The target is an esterase from Burkholderiales.

Target sequence: MVTAVQPASPPPYVFVPRTARPQLLFVLLHGESAQPDQLFALSDAIKQAFPSAVVVIPYAFESAERAGMSGYFWIDPLTSGQMRTAAQEAEHRARRMNQAVSRLAAMVRRLQQQYGITGQQTALAGFSQGASMALEAAHAEPDLAGRILAFSGLYARRPAAVPPATVLHFFHGANDQQVSVDEVESTLARLGELQADATLDVASGIGHELHDALIRQAIVRLQTCVPLRSWEEALSALESDLRNEAQSRNGTNHQLH

Starting binder sequence: MPFQIKNPLADDDDDDPDVELSKDEQEYLDKVLKRFDDPETRKKIIKKFKKFISRNRKIRRIE

Folding the sequences together gives this model.
Amino acid sequence: MVTAVQPASPPPYVFVPRTARPQLLFVLLHGESAQPDQLFALSDAIKQAFPSAVVVIPYAFESAERAGMSGYFWIDPLTSGQMRTAAQEAEHRARRMNQAVSRLAAMVRRLQQQYGITGQQTALAGFSQGASMALEAAHAEPDLAGRILAFSGLYARRPAAVPPATVLHFFHGANDQQVSVDEVESTLARLGELQADATLDVASGIGHELHDALIRQAIVRLQTCVPLRSWEEALSALESDLRNEAQSRNGTNHQLH
Amino acid sequence: MPFQIKNPLADDDDDDPDVELSKDEQEYLDKVLKRFDDPETRKKIIKKFKKFISRNRKIRRIE
């Protein structure tokens, strides 16, 4: 069987710090049937807030032109003409998801190597399908990113485990008709059962859109949200410091008697 | 520039947020405070915990 070769997607948009050494990597993933310009406002906010950030906005992997559609998709939107049972179709979709996620993770790893940036210095952000890709990539590669910014999107598959060193930030419009707020809140509850570091910000009066209010809140979360592990480590360090001070003070007082 | 503050207890932001703690948050705080005897240390922890919760609130509604 002869497989048609797809044209490669256009090159990514890449914004490199002009005067600072790269210290952070942001990879921004657009939604289905869209392209990188969907994320330009988010990119601008990131560059303003983090002057040492490299910001990369790739085109998704599959052009929709064969389907008579516009834009790009992370997973080919066309189902084959092959007749499949529901179970066979579900298995086929899972394999395509796994392939796309692996390809995305490999891209992020190459960027990390290119700029000398670790997973803990990396954030993956996505809108809608792009949010699902970011979440699934972090699940597949637990040390891939320190932060996930999921805008108006959820895991493609119910999470069974969490990346232990990743903070998950969800941002959602209260009036989203494509992904309900109830589904996002249910996901947060599941992540809590798994003891994940996860947050959700819900904006009233906003639908399924990458609104400026959500972008602004994402910057706030990146700059202010402290991992629970770091809070608990700080408490333990304070407790140890105070115990050592009390012992030193008691020893000094004993000598003076 | 890192994504977050490294030591949340050493943050020198003097804001004193007016944050109402949930029952679960208050129970956690009570357990933390039992680890420290000094009243001034407890006051510091309460203030910083409220700031931590304000910044880390799991679910927030924004306008």

All structures and binding outcomes described here are computed predictions, not measurements.

## Mutant 1: Y28M and R60Y

Binder Y28, in the first helix, hydrogen-bonds to target W231. R60, in the binder's strand, pairs its backbone with target L200 and V202 and lies near the like-charged R221. Predicted affinity is far lower than for the starting design, which is retained. The mutant cannot be placed reliably on the target. Methionine lacks the tyrosine hydroxyl, which may matter, but either change could be responsible.

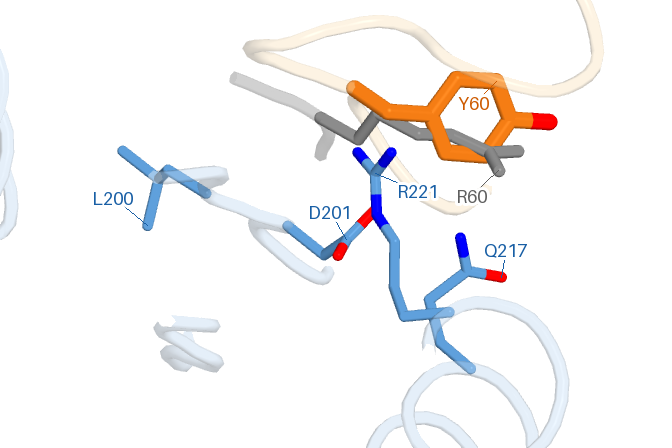
R60Y near target L200, D201, Q217 and R221, with the old side chain gray, the new one orange and target residues blue. Only one of the repeated predictions is pictured each time, with dashes for its possible hydrogen bonds; a bond that most other predictions lack is treated as absent in the text.

## Mutant 2: F49Y and K58P

Binder F49, in the second helix, rests against target W231, and K58, just before the strand, makes a backbone hydrogen bond with target L200. This mutant is predicted to bind better and becomes the best design so far. Both contacts persist, although binder T41 and R61 lose contact with target L242 and V202, respectively. Tyrosine preserves the aromatic ring, and proline may stiffen the approach to the strand, but their contributions cannot be separated.

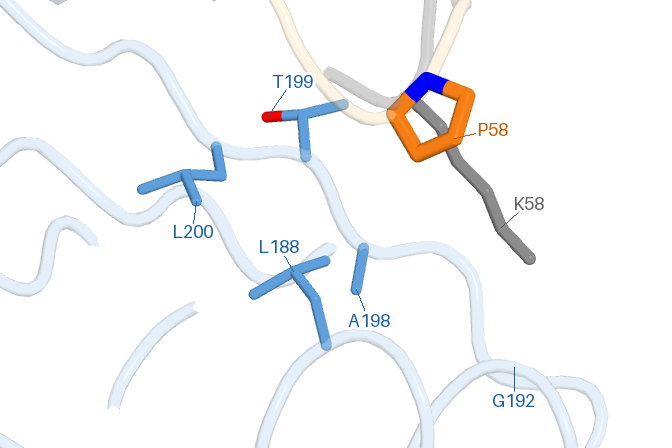
K58P beside target L188, A198, T199 and L200.

## Mutant 3: Y49I and R55W

Binder Y49 contacts target W231. R55, near the end of the second helix, touches target T224 and hydrogen-bonds through its backbone to R221. Predicted affinity decreases sharply, and both changes are discarded. No dependable model of the complex emerges. Losing the ring at 49 or adding a rigid, bulky one at 55 could each disturb how the helix sits.

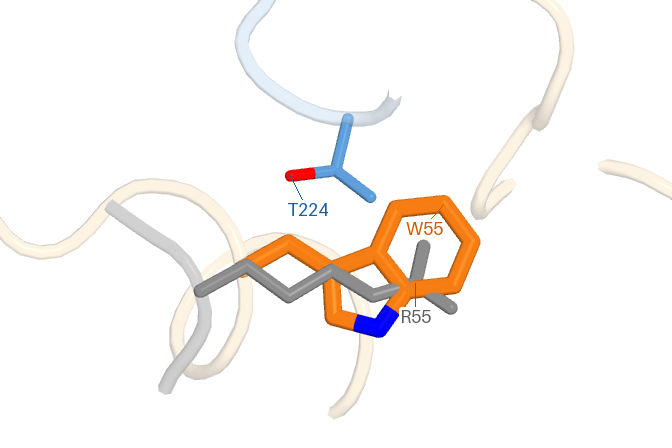
R55W beside target T224.

## Mutant 4: Q4G and R55N

Binder Q4, in the N-terminal loop, only grazes target L222, while R55 contacts target R221 and T224. Predicted affinity increases, making this the best design so far. N55 keeps both contacts, G4 has no consistent partner, and binder F3 loses target T122. Removing a positive charge near target R221 may help, as may a more flexible loop, but the contacts do not explain the gain.

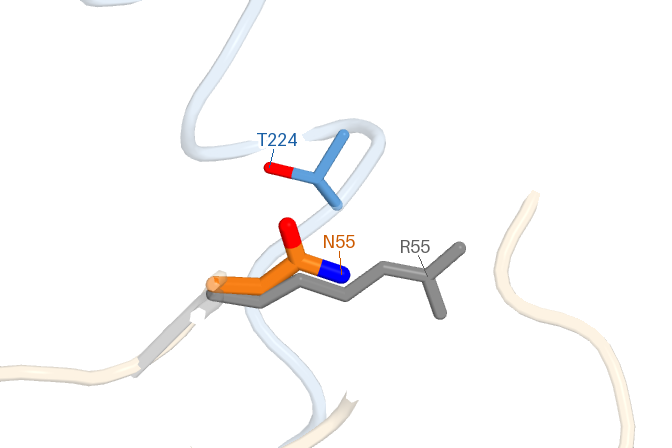
R55N beside target T224.

## Mutant 5: F36L and Y49F

Binder F36, in the loop between the helices, covers target L238, E239 and L242, and Y49 lies against target W231. The mutant is predicted to bind worse and is set aside. L36 loses L238 and only brushes the other two, while binder R35 fits less closely against E239. F49 still touches W231. Leucine is probably too small for this patch, though the lost hydroxyl at 49 may also count.

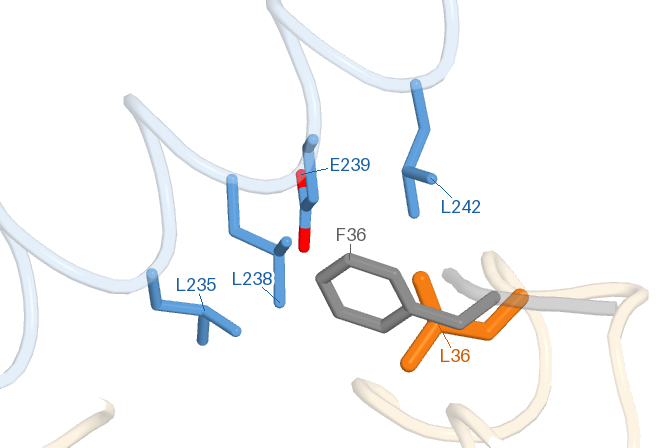
F36L near target L235, L238, E239 and L242.

## Mutant 6: Y49F and N55E

Binder Y49 meets target W231, while N55 touches target T224 and bonds through its backbone to R221. Predicted affinity is lower, so neither change is kept. F49 retains its contact, and E55 keeps the backbone bond but loses T224. That loss may contribute, although Y49F is common to this mutant and the previous one and could underlie both declines.

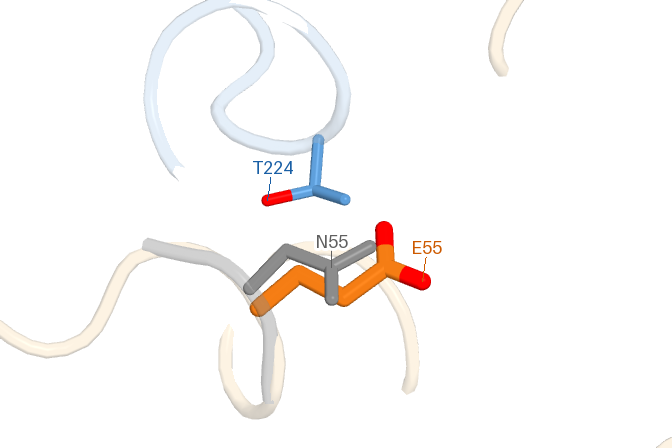
N55E beside target T224.

## Mutant 7: F52Y and R61Y

Binder F52, in the second helix, nestles among target V226, L228 and W231, and R61, in the strand, forms a salt bridge with target E185. Predicted affinity decreases, and the best design so far stands. Y52 keeps its neighbors and adds hydrogen bonds to the backbone of V226 and L228. Y61 hydrogen-bonds to E185 and touches target V202, and binder Y28 settles against W231. These additions may not repay the loss of the salt bridge or the cost of removing water from a hydroxyl.

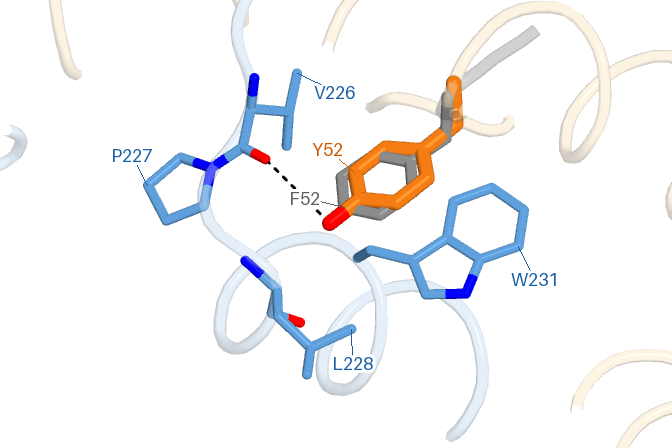
F52Y among target V226, P227, L228 and W231.

## Mutant 8: N55L and I62K

Binder N55 contacts target R221 and T224. I62, at the end of the strand, pairs its backbone with target V202 and S204 and rests its side chain on A203 and Q217. This mutant is predicted to bind much worse and is dropped. L55 keeps its contacts, but K62 retains only a bond to S204. The strand rearranges: binder R60 gains a salt bridge with target E185 and R61 pairs with V202, while binder residues 58 to 60 all lose target L200. This suggests that isoleucine holds the strand in register, though N55L may share in the decline.

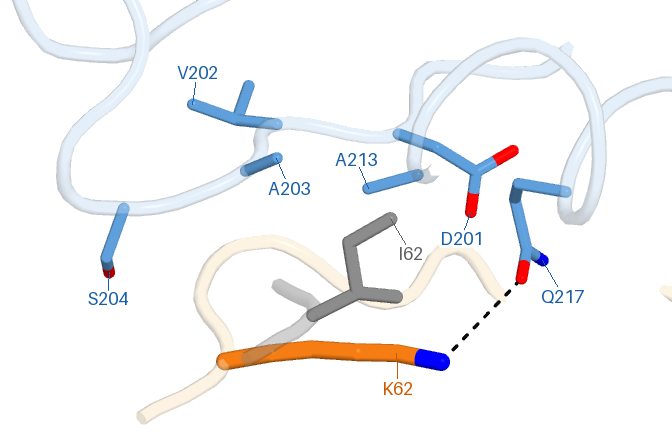
I62K near target V202, A203, S204 and Q217.

## Mutant 9: N7H and N56L

Binder N7, in the N-terminal loop, lightly touches target A234. N56, closing the second helix, lies against target C225 and hydrogen-bonds to the backbone of V226. Predicted affinity is far lower, and the changes are not carried forward. H7 sits closer to A234 and binder Y28 leans on target W231, but L56 makes only glancing contacts and binder I45 loses target L238. Leucine's side chain cannot hydrogen-bond, a plausible cause of the drop.

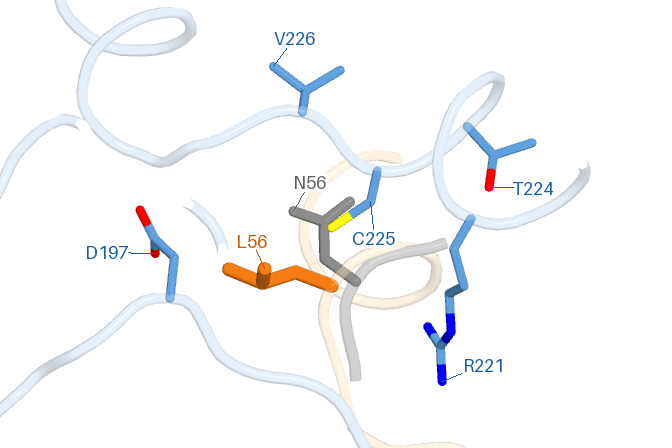
N56L near target D197, R221, T224, C225 and V226.

## Mutant 10: P8Y and F36Y

Binder P8, in the N-terminal loop, fits against target V226, W231 and A234, and F36 covers target L238, E239 and L242. Predicted affinity decreases steeply, leaving the best design so far in place. Y8 keeps only V226, and Y36 hydrogen-bonds to E239 but leaves both leucines. Binder L9 also loses target L235 and L238, and R35 loosens against E239. The new polar bond appears to be a poor exchange for so much hydrophobic contact.

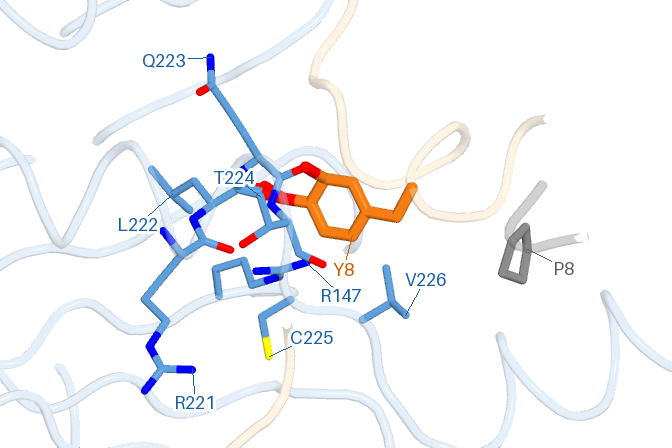
P8Y, with the old binder laid onto the new pose, near target R147 and R221 through V226.

## Mutant 11: R35D and D37E

Binder R35, at the end of the first helix, lies along target E239 and forms a salt bridge with it, whereas D37 has no lasting target contact. The mutant is predicted to bind far worse and is rejected. D35 puts a negative charge beside E239, and E37 remains unengaged. Turning attraction into repulsion is the likeliest explanation.

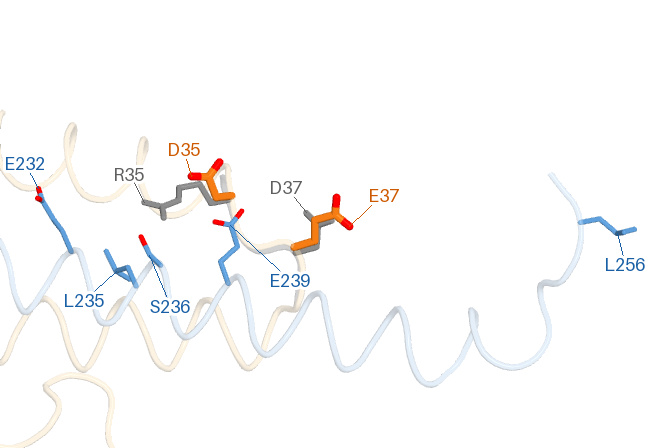
R35D and D37E, with target E232, L235, S236 and E239.

## Mutant 12: R57Y and P58M

In the turn before the strand, the backbones of binder R57 and P58 hydrogen-bond with target R221 and L200, respectively. Predicted affinity is lower, and the earlier residues stay. Both bonds disappear, leaving Y57 in faint contact with target T199 and R221, and M58 with L200. The changes probably alter the shape of the turn.

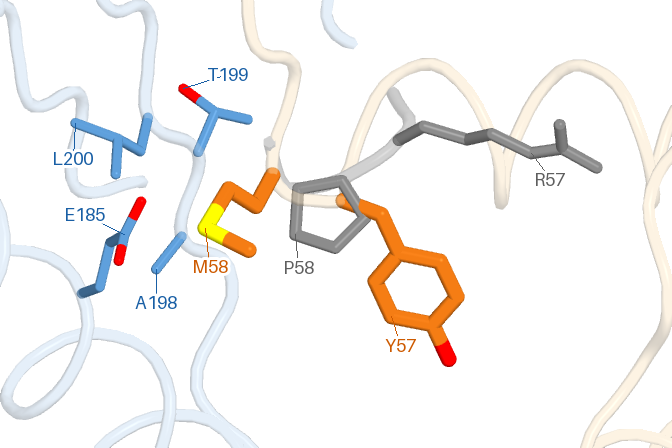
R57Y and P58M near target E185, A198, T199 and L200.

## Mutant 13: Y28H and Y49L

Binder Y28 hydrogen-bonds to target W231 and E232 in the best design so far, and Y49 also contacts W231. Predicted affinity decreases greatly, so both tyrosines remain. The placement of this mutant is too uncertain to assign contacts. Histidine may fall short of the hydroxyl's reach, and leucine offers W231 no aromatic face.

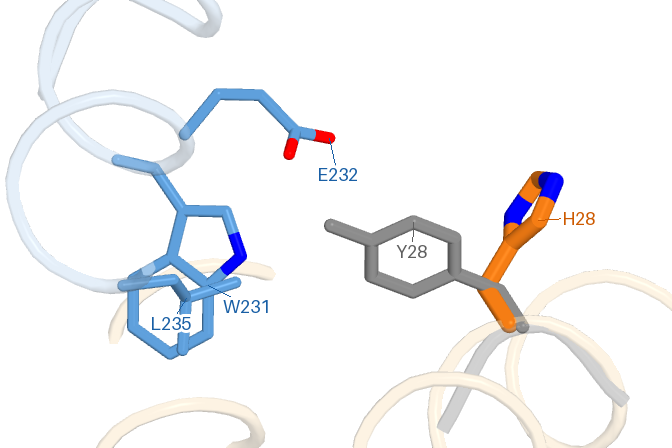
Y28H near target W231, E232 and L235, with the mutant laid onto the earlier design's pose.

## Mutant 14: L9E and R60Y

Binder L9, in the N-terminal loop, sits among target W231, A234, L235 and L238. R60 pairs with target L200 and V202, close to R221. The mutant is predicted to bind much worse and is not retained. Y60 preserves the pairing and touches target Q217, but E9 disengages. Binder P8 loses target V226 and W231, and contacts shift around binder F3, G4 and I62. A charge in this hydrophobic patch probably dislodges the loop, although R60Y also appears in mutant 1 and cannot be cleared.

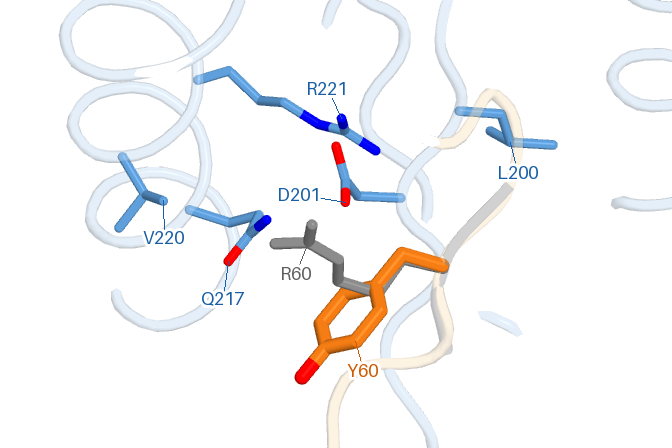
R60Y near target L200, D201, Q217, V220 and R221.

## Mutant 15: R35K and P58A

Binder R35 forms a salt bridge with target E239, and P58 makes a backbone bond with target L200. Predicted affinity is lower, and neither change is adopted. K35 touches E239 without the salt bridge, while A58 keeps its bond. Lysine's shorter reach, alanine's greater flexibility, or both may account for the result.

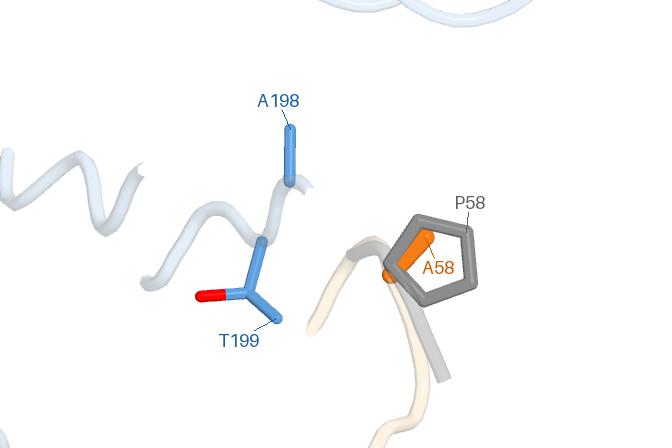
P58A beside target A198 and T199.

## What the predictions favor

The best design is mutant 4, which carries Q4G, F49Y, R55N and K58P. Its modelled interface is confident, and its predicted affinity is far higher than that of the starting design.

Final binder sequence: MPFGIKNPLADDDDDDPDVELSKDEQEYLDKVLKRFDDPETRKKIIKKYKKFISNNRPIRRIE

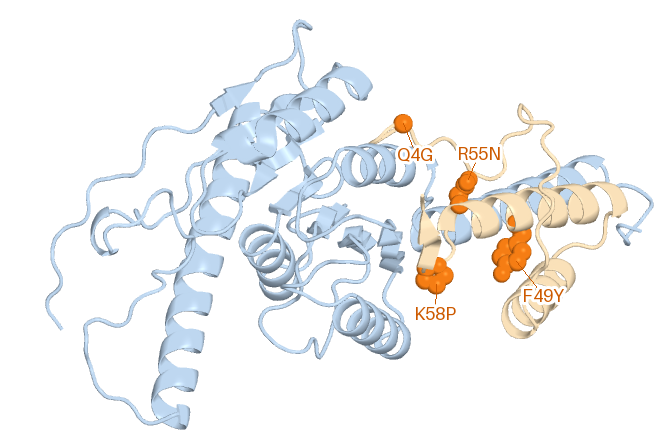
The final complex, with the target pale blue, the binder pale orange and side chains that differ from the start as orange spheres.

Because changes were made in pairs, preferences at single positions are inferences. The predictions favor hydrophobic cover for the target surface from V226 to L242, supplied by binder P8, L9, V32, F36, I45 and F52. Tyrosines at binder positions 28 and 49 suit target W231. Binder F3, never varied, occupies a separate patch that includes target L24, F26 and L222.

Along target L200 to S204, the predictions favor backbone pairing with a binder strand that has proline at 58 and a branched hydrophobic residue at 62. Just before it, asparagine suits binder positions 55 and 56, the latter bonding to the target backbone. Arginines at binder positions 35 and 61 complement target E239 and E185.

The predictions argue against charge at binder positions 9 and 62, an acid facing target E239, a bulky residue at 8, and non-aromatic residues at 36 or 49. They also disfavor trading hydrophobic contact or a salt bridge for extra hydrogen bonds.